Student: The target is an olivetolic acid cyclase from Cannabis sativa: MAVKHLIILKFKDEITEAQKEEFFKTYVNLVNIIPAMKDVYWGKDVTQKNKEEGYTHIVEVTFESVETIQDYIIHPAHVGFGDVYRSFWEKLLIFDYTPRK

The starting antibody Fv is: VH: QVQLQQSGPDVVRPGVSVKISCKGSGYDFTDSLFHWVKQSHAKSLEWIGVINFDREHSKYNQKFKGKAAITVDKSSSTAYLELARLTSEDSAIYYCASSHLETGLEYWGQGTSVTVSS VL: DIVLTQSPATLSVTPGDSVSLSCRASQTIKFYLHWYQQKSHESPRLLIKYISQLDSGIPSRFSGSGSGTDFTLSINSVETEDFGMYFCQQGLVWPITFGAGTKLELK

Modelled complex:
Amino acid sequence: MAVKHLIILKFKDEITEAQKEEFFKTYVNLVNIIPAMKDVYWGKDVTQKNKEEGYTHIVEVTFESVETIQDYIIHPAHVGFGDVYRSFWEKLLIFDYTPRK
Amino acid sequence: QVQLQQSGPDVVRPGVSVKISCKGSGYDFTDSLFHWVKQSHAKSLEWIGVINFDREHSKYNQKFKGKAAITVDKSSSTAYLELARLTSEDSAIYYCASSHLETGLEYWGQGTSVTVSS
Amino acid sequence: DIVLTQSPATLSVTPGDSVSLSCRASQTIKFYLHWYQQKSHESPRLLIKYISQLDSGIPSRFSGSGSGTDFTLSINSVETEDFGMYFCQQGLVWPITFGAGTKLELK
């Protein structure tokens, strides 16, 4: 069953717009390196209904199953992305779900 | 302090199996990756495989599939490497190395020497 | 598999010399290049991660540079404790792979 991997984040105040673009370009390129990743999208919060919570950006990744998320989690390119870029975010919220209608 | 303590050296005959242990201590191993690396006299370091300690999800270097089996015991914070059907080419020092999901191979065990003697 | 080629195989130096060790990858590994030191009868020790980031506790005389396929580990003013093997490692794709090493030894 397909799984959506959501990463909702707040960048640290000192992170510039250029650095945010670098962050997302690098993350999206993981789809070319990590076979488990499908259909990567990201964007800014456009309505800001929960502005006081501080989160500003979201990433959405599709996986074919929960098992393939494990392949992604341990993949060295994913581990290395986290290690290099952990200093960019203040906080993350991660949510994995199977879409239903 | 983080420590990885490996089991002592083994001298074995061809055709048998050995099981090497690597006990971790000094921090929470949730989301830790345990890697195994072989070092022979004539060769550099060879990566054998990895296991996610908490999820017990593993990946192997294709070269070692059928030779190596990596397992964990969560209650003792211990990872294991089992090597099957040993030949003289398996004589080497075997290292465990640990990382968090967001770090490189930062912690290494002391190594376990395996000698296959006919 | 990504092959890492280290050169030279051996460097013979006197303490105080400055040296550079080369690591070349068979294809781009982007920033996923790490360096390890292994002294005689010891385990490998992480020195530098992601091309140029010194690991905690590593002396500032060590530095890393490069990009893509060509990488350099530099030691400014070698000390006697620095003699040993130096390995590069790529962490971009499975299997992770190491170079054959450069031996740094007393002249």
């Amino acid at each position: 069953m397909a799984v959506k991997h959501l990463i909702i984040l707040k960048f640290k105040d000192e992170i510039t717009e250029a650095q945010k673009e670098e962050f997302f370009k690098t993350y999206v390129n993981l789809v070319n390196i990590i076979p488990a990743m499908k259909d990567v999208y990201w964007g800014k919060d456009v309505t800001q209904k929960n502005k006081e919570e501080g989160y500003t950006h979201i990433v959405e990744v599709t996986f074919e199953s929960v098992e393939t998320i494990q392949d992604y989690i341990i993949h060295p390119a994913h581990v290395g992305f986290g290690d290099v870029y952990r200093s960019f975010w203040e906080k993350l919220l991660i949510f994995d779900y199977t879409p239903r209608k | 302090q983080v420590q990885l303590q490996q089991s002592g050296p083994d001298v074995v005959r061809p055709g048998v199996s050995v099981k090497i242990s690597c006990k971790g201590s000094g921090y929470d191993f949730t989301d830790s990756l345990f890697h195994w690396v072989k070092q022979s006299h004539a060769k550099s370091l060879e990566w054998i495989g990895v296991i996610n300690f908490d999820r017990e999800h593993s990946k192997y270097n294709q070269k070692f599939k059928g030779k190596a089996a990596i397992t964990v015991d969560k209650s003792s914070s211990t990872a294991y490497l089992e090597l099957a059907r040993l030949t003289s080419e398996d004589s080497a020092i075997y290292y465990c190395a640990s990382s968090h999901l967001e770090t490189g191979l930062e912690y290494w065990g002391q190594g376990t020497s395996v000698t296959v003697s006919s | 598999d990504i092959v890492l080629t280290q050169s030279p195989a051996t460097l013979s130096v006197t303490p105080g010399d400055s040296v550079s060790l080369s690591c070349r990858a068979s294809q781009t590994i982007k920033f996923y290049l790490h360096w390890y030191q292994q002294k005689s009868h010891e385990s490998p020790r992480l020195l530098i991660k992601y091309i140029s980031q010194l690991d905690s506790g590593i002396p500032s005389r060590f530095s890393g540079s490069g990009s893509g396929t060509d990488f350099t580990l530099s030691i400014n003013s070698v000390e006697t404790e620095d003699f040993g093997m130096y390995f590069c490692q790529q962490g971009l794709v499975w299997p992770i792979t190491f170079g054959a090493g450069t031996k740094l030894e007393l002249k």

Where do they meet?

Tutor: On a mostly helical surface, around target residues Q70 to R86 and nearby I33. All structures and outcomes here are computed predictions, not laboratory measurements. H: and L: mark the antibody's heavy and light chains, target residues have no prefix, and numbering is sequential along each chain.

Student: The first candidate is L:I96Y, in CDR-L3, where the isoleucine rests against P76. What happens?

Tutor: Predicted affinity rises, and we keep the substitution. Tyrosine meets the same proline, and its flat ring probably makes a better partner for the proline ring.

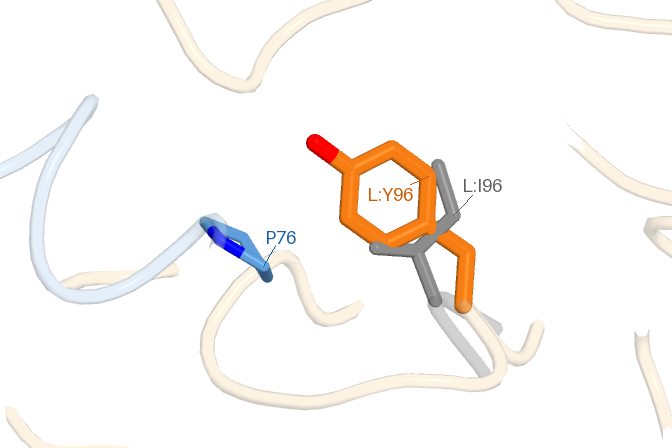
L:I96Y beside P76, with the old side chain gray, the new one orange and the target blue. The close-ups each come from a single predicted structure, whose polar contacts are dashed; some don't hold up in repeat predictions, and the text doesn't count them.

Student: H:E102, in CDR-H3, sits near the similarly charged D83. What about H:E102D?

Tutor: It is predicted to diminish binding. The aspartate now presses against D83, and its shorter side chain may leave the negative charge less freedom to turn away.

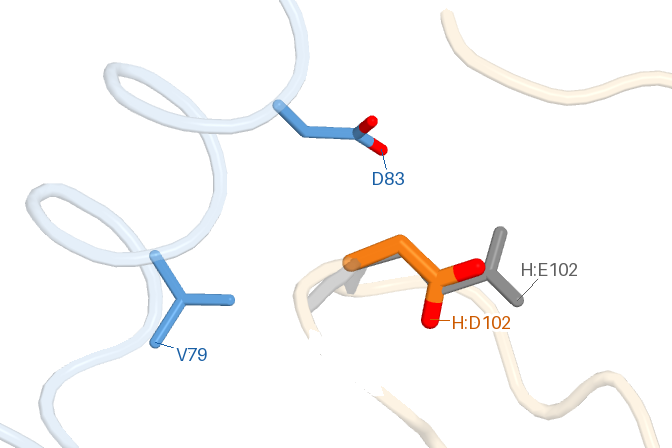
H:E102D with V79 and D83.

Student: H:L101 hydrogen-bonds to R86 through its backbone, and L:W94 covers I74, H75 and P76. How does H:L101D/L:W94N fare?

Tutor: Predicted affinity falls sharply, and the antibody can no longer be placed reliably. Both substitutions trade hydrophobic bulk for small polar groups, but their effects cannot be separated.

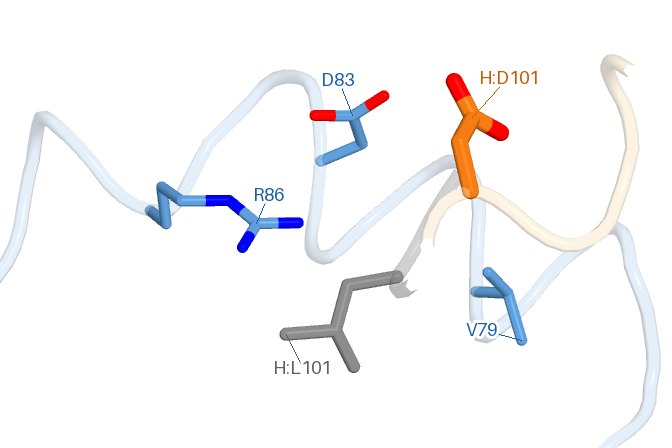
H:L101D overlaid on the earlier design's pose, with V79, D83 and R86.

Student: L:K30, in CDR-L1, leans on I33. What does L:K30G do?

Tutor: Predicted binding is essentially unchanged, so lysine stays. Glycine makes no lasting contact, which suggests that this one contributes little.

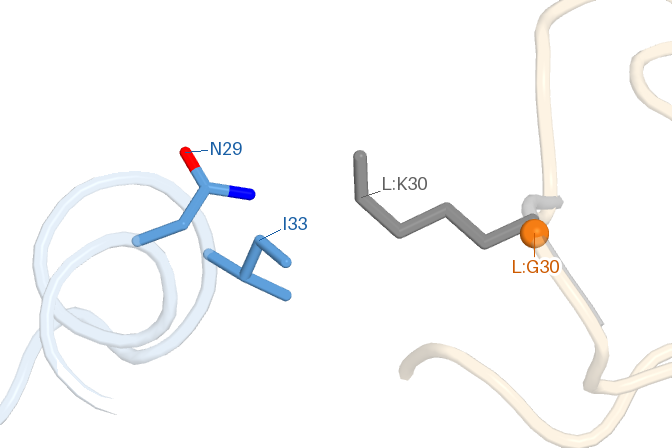
L:K30G with N29 and I33.

Student: And H:R55K, in CDR-H2, where the arginine only grazes Q70?

Tutor: Predicted affinity holds level, and we retain arginine. Lysine brushes Q70 just as lightly, so either positive side chain seems to serve at this edge.

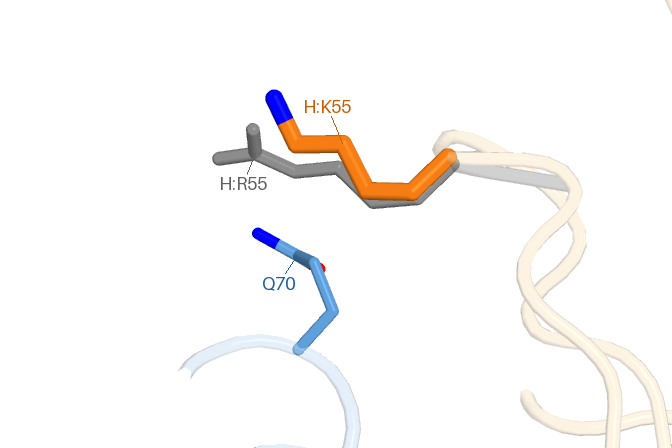
H:R55K beside Q70.

Student: What about L:W94I, replacing the ring that lies over I74, H75 and P76?

Tutor: It is expected to be a much weaker binder, with no dependable binding arrangement. Hydrophobicity alone seems insufficient: a branched side chain probably cannot span those residues as a flat ring does.

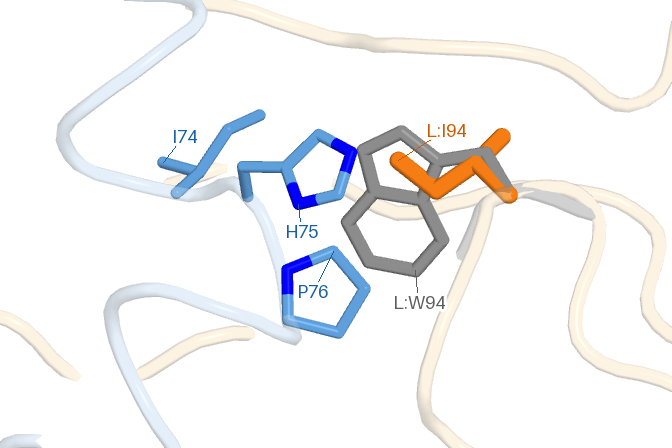
L:W94I overlaid on the earlier design's pose, with I74, H75 and P76.

Student: L:L92 touches I33 and shares a backbone hydrogen bond with A77. How does L:L92V compare?

Tutor: It is predicted to bind more weakly. The hydrogen bond survives but the I33 contact disappears, presumably because valine is too short to reach.

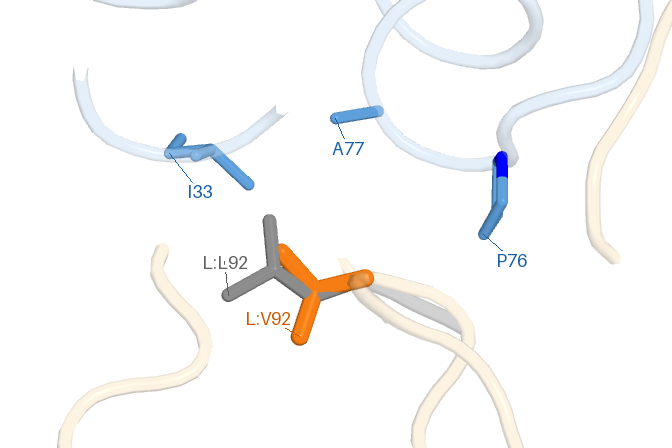
L:L92V with I33, P76 and A77.

Student: Next is H:L33Y/H:T103I. The CDR-H1 leucine contacts I74, and the CDR-H3 threonine contacts P76 and V79.

Tutor: The pair is predicted to diminish binding greatly, leaving the complex's geometry uncertain. Both side chains grow, so crowding is plausible, but neither can be singled out.

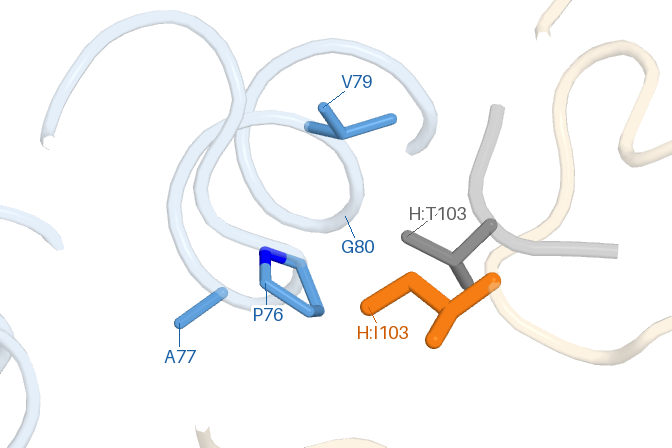
H:T103I with P76, A77, V79 and G80.

Student: L:Y32 lies against A77 and G80 and hydrogen-bonds to the A77 backbone. What comes of L:Y32H?

Tutor: Predicted affinity falls steeply, and no trustworthy placement emerges. Alanine and glycine leave a shallow stretch of helix, which the smaller, more polar histidine may cover poorly.

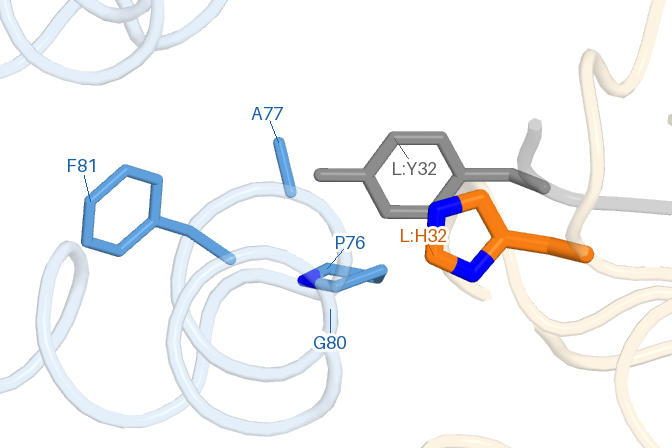
L:Y32H with P76, A77, G80 and F81.

Student: L:G91, in CDR-L3, just skims P76 and A77. What does L:G91V bring?

Tutor: It is predicted to boost binding, and joins L:I96Y in the best design so far. Valine still only skims those residues, and the backbone bond between L:L92 and A77 is lost, so the contacts do not explain the gain. Valine might steady the loop.

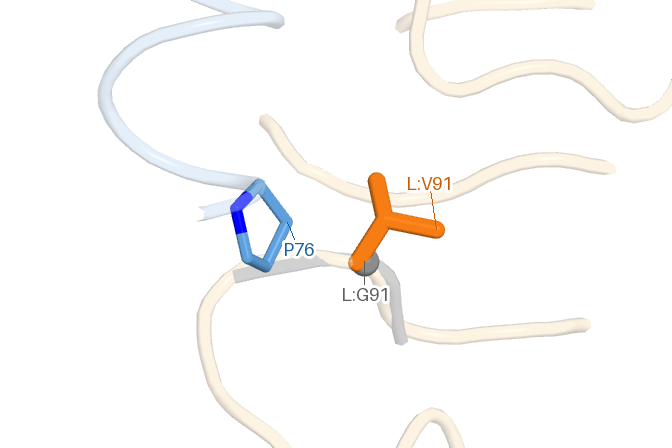
L:G91V beside P76.

Student: H:H57 meets Q70, D71 and I74, with a hydrogen bond to D71. What if it changes along with the tryptophan over I74 to P76, in H:H57N/L:W94V?

Tutor: This candidate is predicted to bind far more weakly, and its position on the target is unresolved. Given the isoleucine result, losing the ring at L:94 could be enough, so we learn little about H:H57 itself.

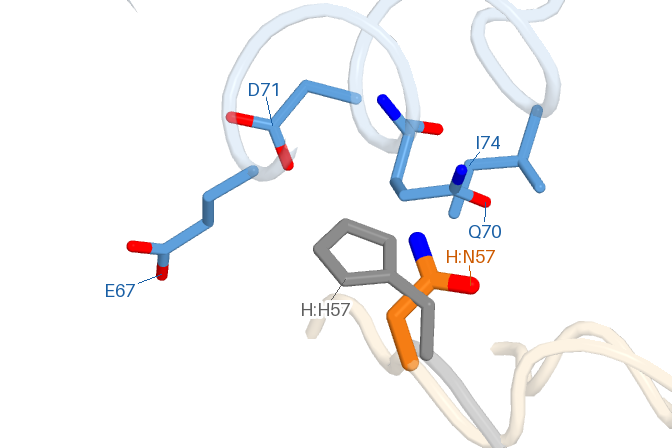
H:H57N overlaid on the earlier design's pose, with E67, Q70, D71 and I74.

Student: H:N52, in CDR-H2, sits against I74. How does H:N52K do?

Tutor: Predicted affinity falls. Lysine reaches I73 as well as I74, but placing a charge beside two hydrophobic side chains probably costs more than the added contact returns.

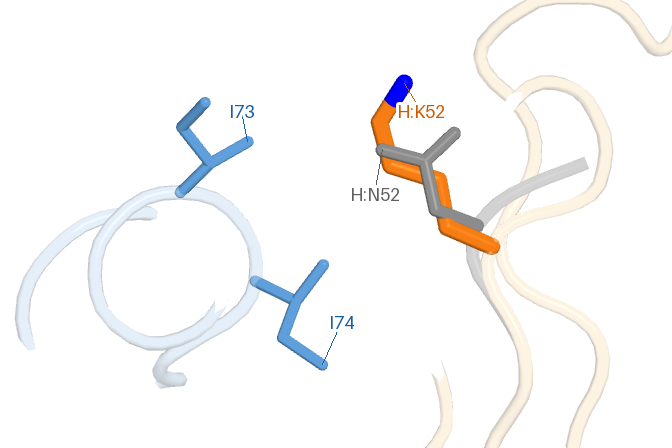
H:N52K with I73 and I74.

Student: And L:V91S, where valine lightly touches P76 and A77?

Tutor: It is expected to be a weaker binder than the valine design. Serine makes the same faint contacts. Since valine outperforms both glycine and serine in the predictions, some nonpolar bulk seems useful here.

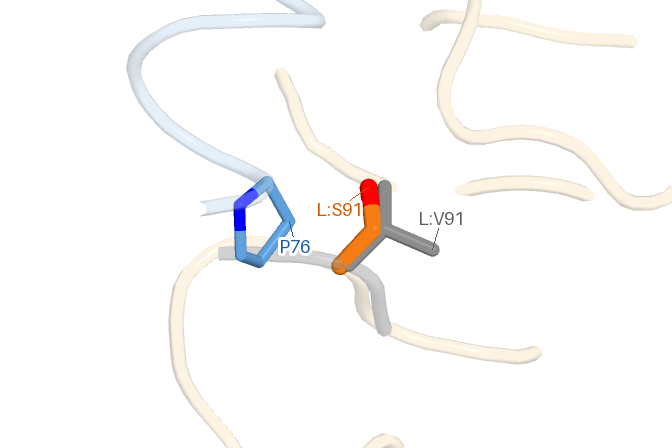
L:V91S beside P76.

Student: What about L:Y32M, at the tyrosine that covers A77 and G80 and bonds to the A77 backbone?

Tutor: Predicted binding stays about the same, and tyrosine remains. Methionine only brushes P76, A77 and G80, while H:K59 loses contact with I74, and L:Y50 with G80 and V84. These losses do not explain the level result. The hydrogen bond appears dispensable, so histidine's difficulty may be its polarity or shape.

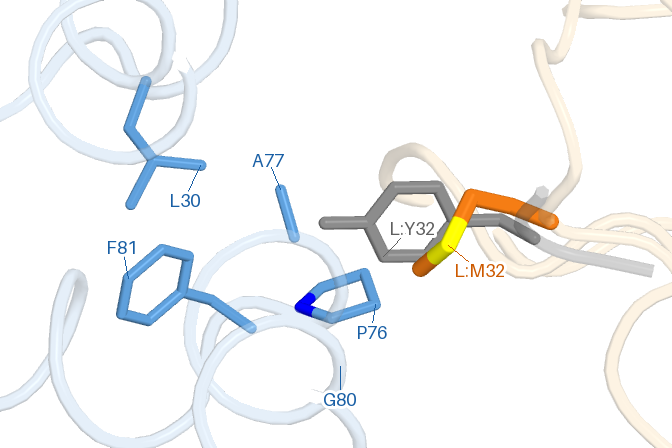
L:Y32M with L30, P76, A77, G80 and F81.

Student: Neither H:S99 nor H:H100, in CDR-H3, has a consistent target contact. What follows from H:S99H/H:H100D?

Tutor: The pair is predicted to bind more tightly, and both substitutions are carried forward. H:H99 rests on V79 and hydrogen-bonds to D83, which H:D100 only grazes. H:L101 gains contact with V79, the H:E102 backbone bonds to R86, and the bond between L:L92 and A77 returns. H:E102 no longer has its charge near D83, while H:T103 leaves P76 and V79. The loop seems to settle into a better fit, though neither substitution can take the credit alone.

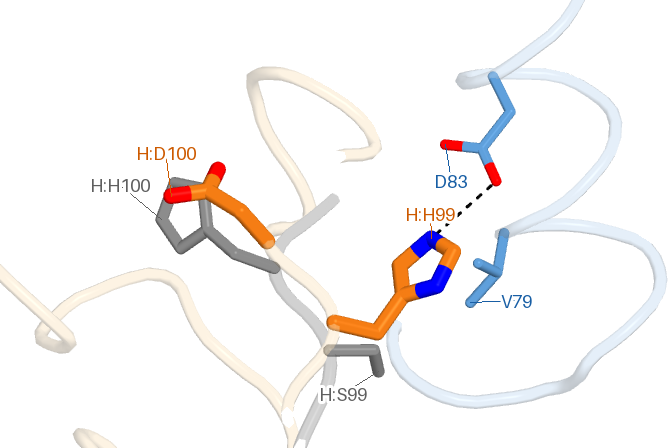
H:S99H/H:H100D with V79 and D83.

Student: L:W94 now touches D71 as well as I74, H75 and P76. What does L:W94F do?

Tutor: Predicted affinity is about unchanged, so we stay with tryptophan. Phenylalanine keeps I74, H75 and P76, though it misses D71, and H:N52 loses contact with I74. An aromatic face seems to matter more than which ring supplies it.

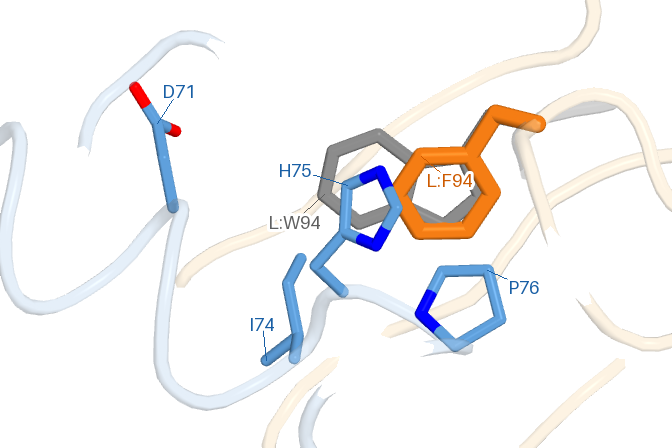
L:W94F with D71, I74, H75 and P76.

Student: Which design is best overall?

Tutor: The one carrying H:S99H/H:H100D/L:G91V/L:I96Y. It is expected to be a much stronger binder than the start, and its interface is modelled with confidence.

Its sequence is: VH: QVQLQQSGPDVVRPGVSVKISCKGSGYDFTDSLFHWVKQSHAKSLEWIGVINFDREHSKYNQKFKGKAAITVDKSSSTAYLELARLTSEDSAIYYCASHDLETGLEYWGQGTSVTVSS VL: DIVLTQSPATLSVTPGDSVSLSCRASQTIKFYLHWYQQKSHESPRLLIKYISQLDSGIPSRFSGSGSGTDFTLSINSVETEDFGMYFCQQVLVWPYTFGAGTKLELK

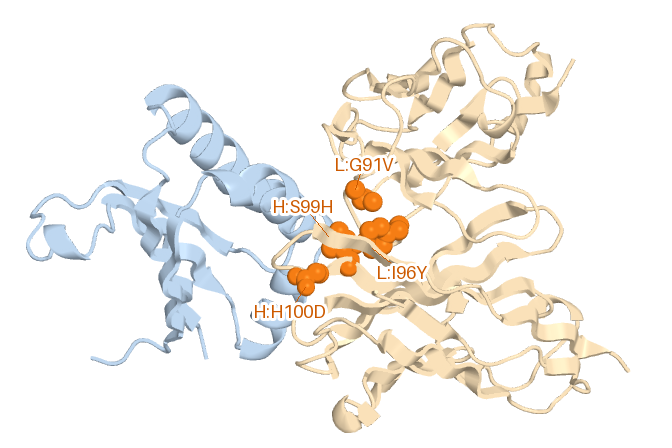
The whole final complex, with the target pale blue, the binder pale orange and side chains that differ from the start as orange spheres.

Student: So what does this target want from a binder?

Tutor: The predictions favor aromatic rings around I74 to P76: tryptophan or phenylalanine at L:94, and tyrosine at L:96. They also favor valine at L:91, a leucine at L:92 that reaches I33, and tyrosine or methionine at L:32 near A77 and G80.

Polar contacts flank that center in the model. H:H57 and H:K59 engage D71, L:Y50 and H:H99 bond to D83, and the CDR-H3 backbone meets R86. The H:H99 and H:D100 pair is supported only as a unit, while L:30 and H:55 appear tolerant.

The predictions argue against losing the ring at L:94, histidine at L:32, a shorter side chain at L:92, lysine at H:52 beside the target's isoleucines, and an aspartate at H:102 pressed against D83.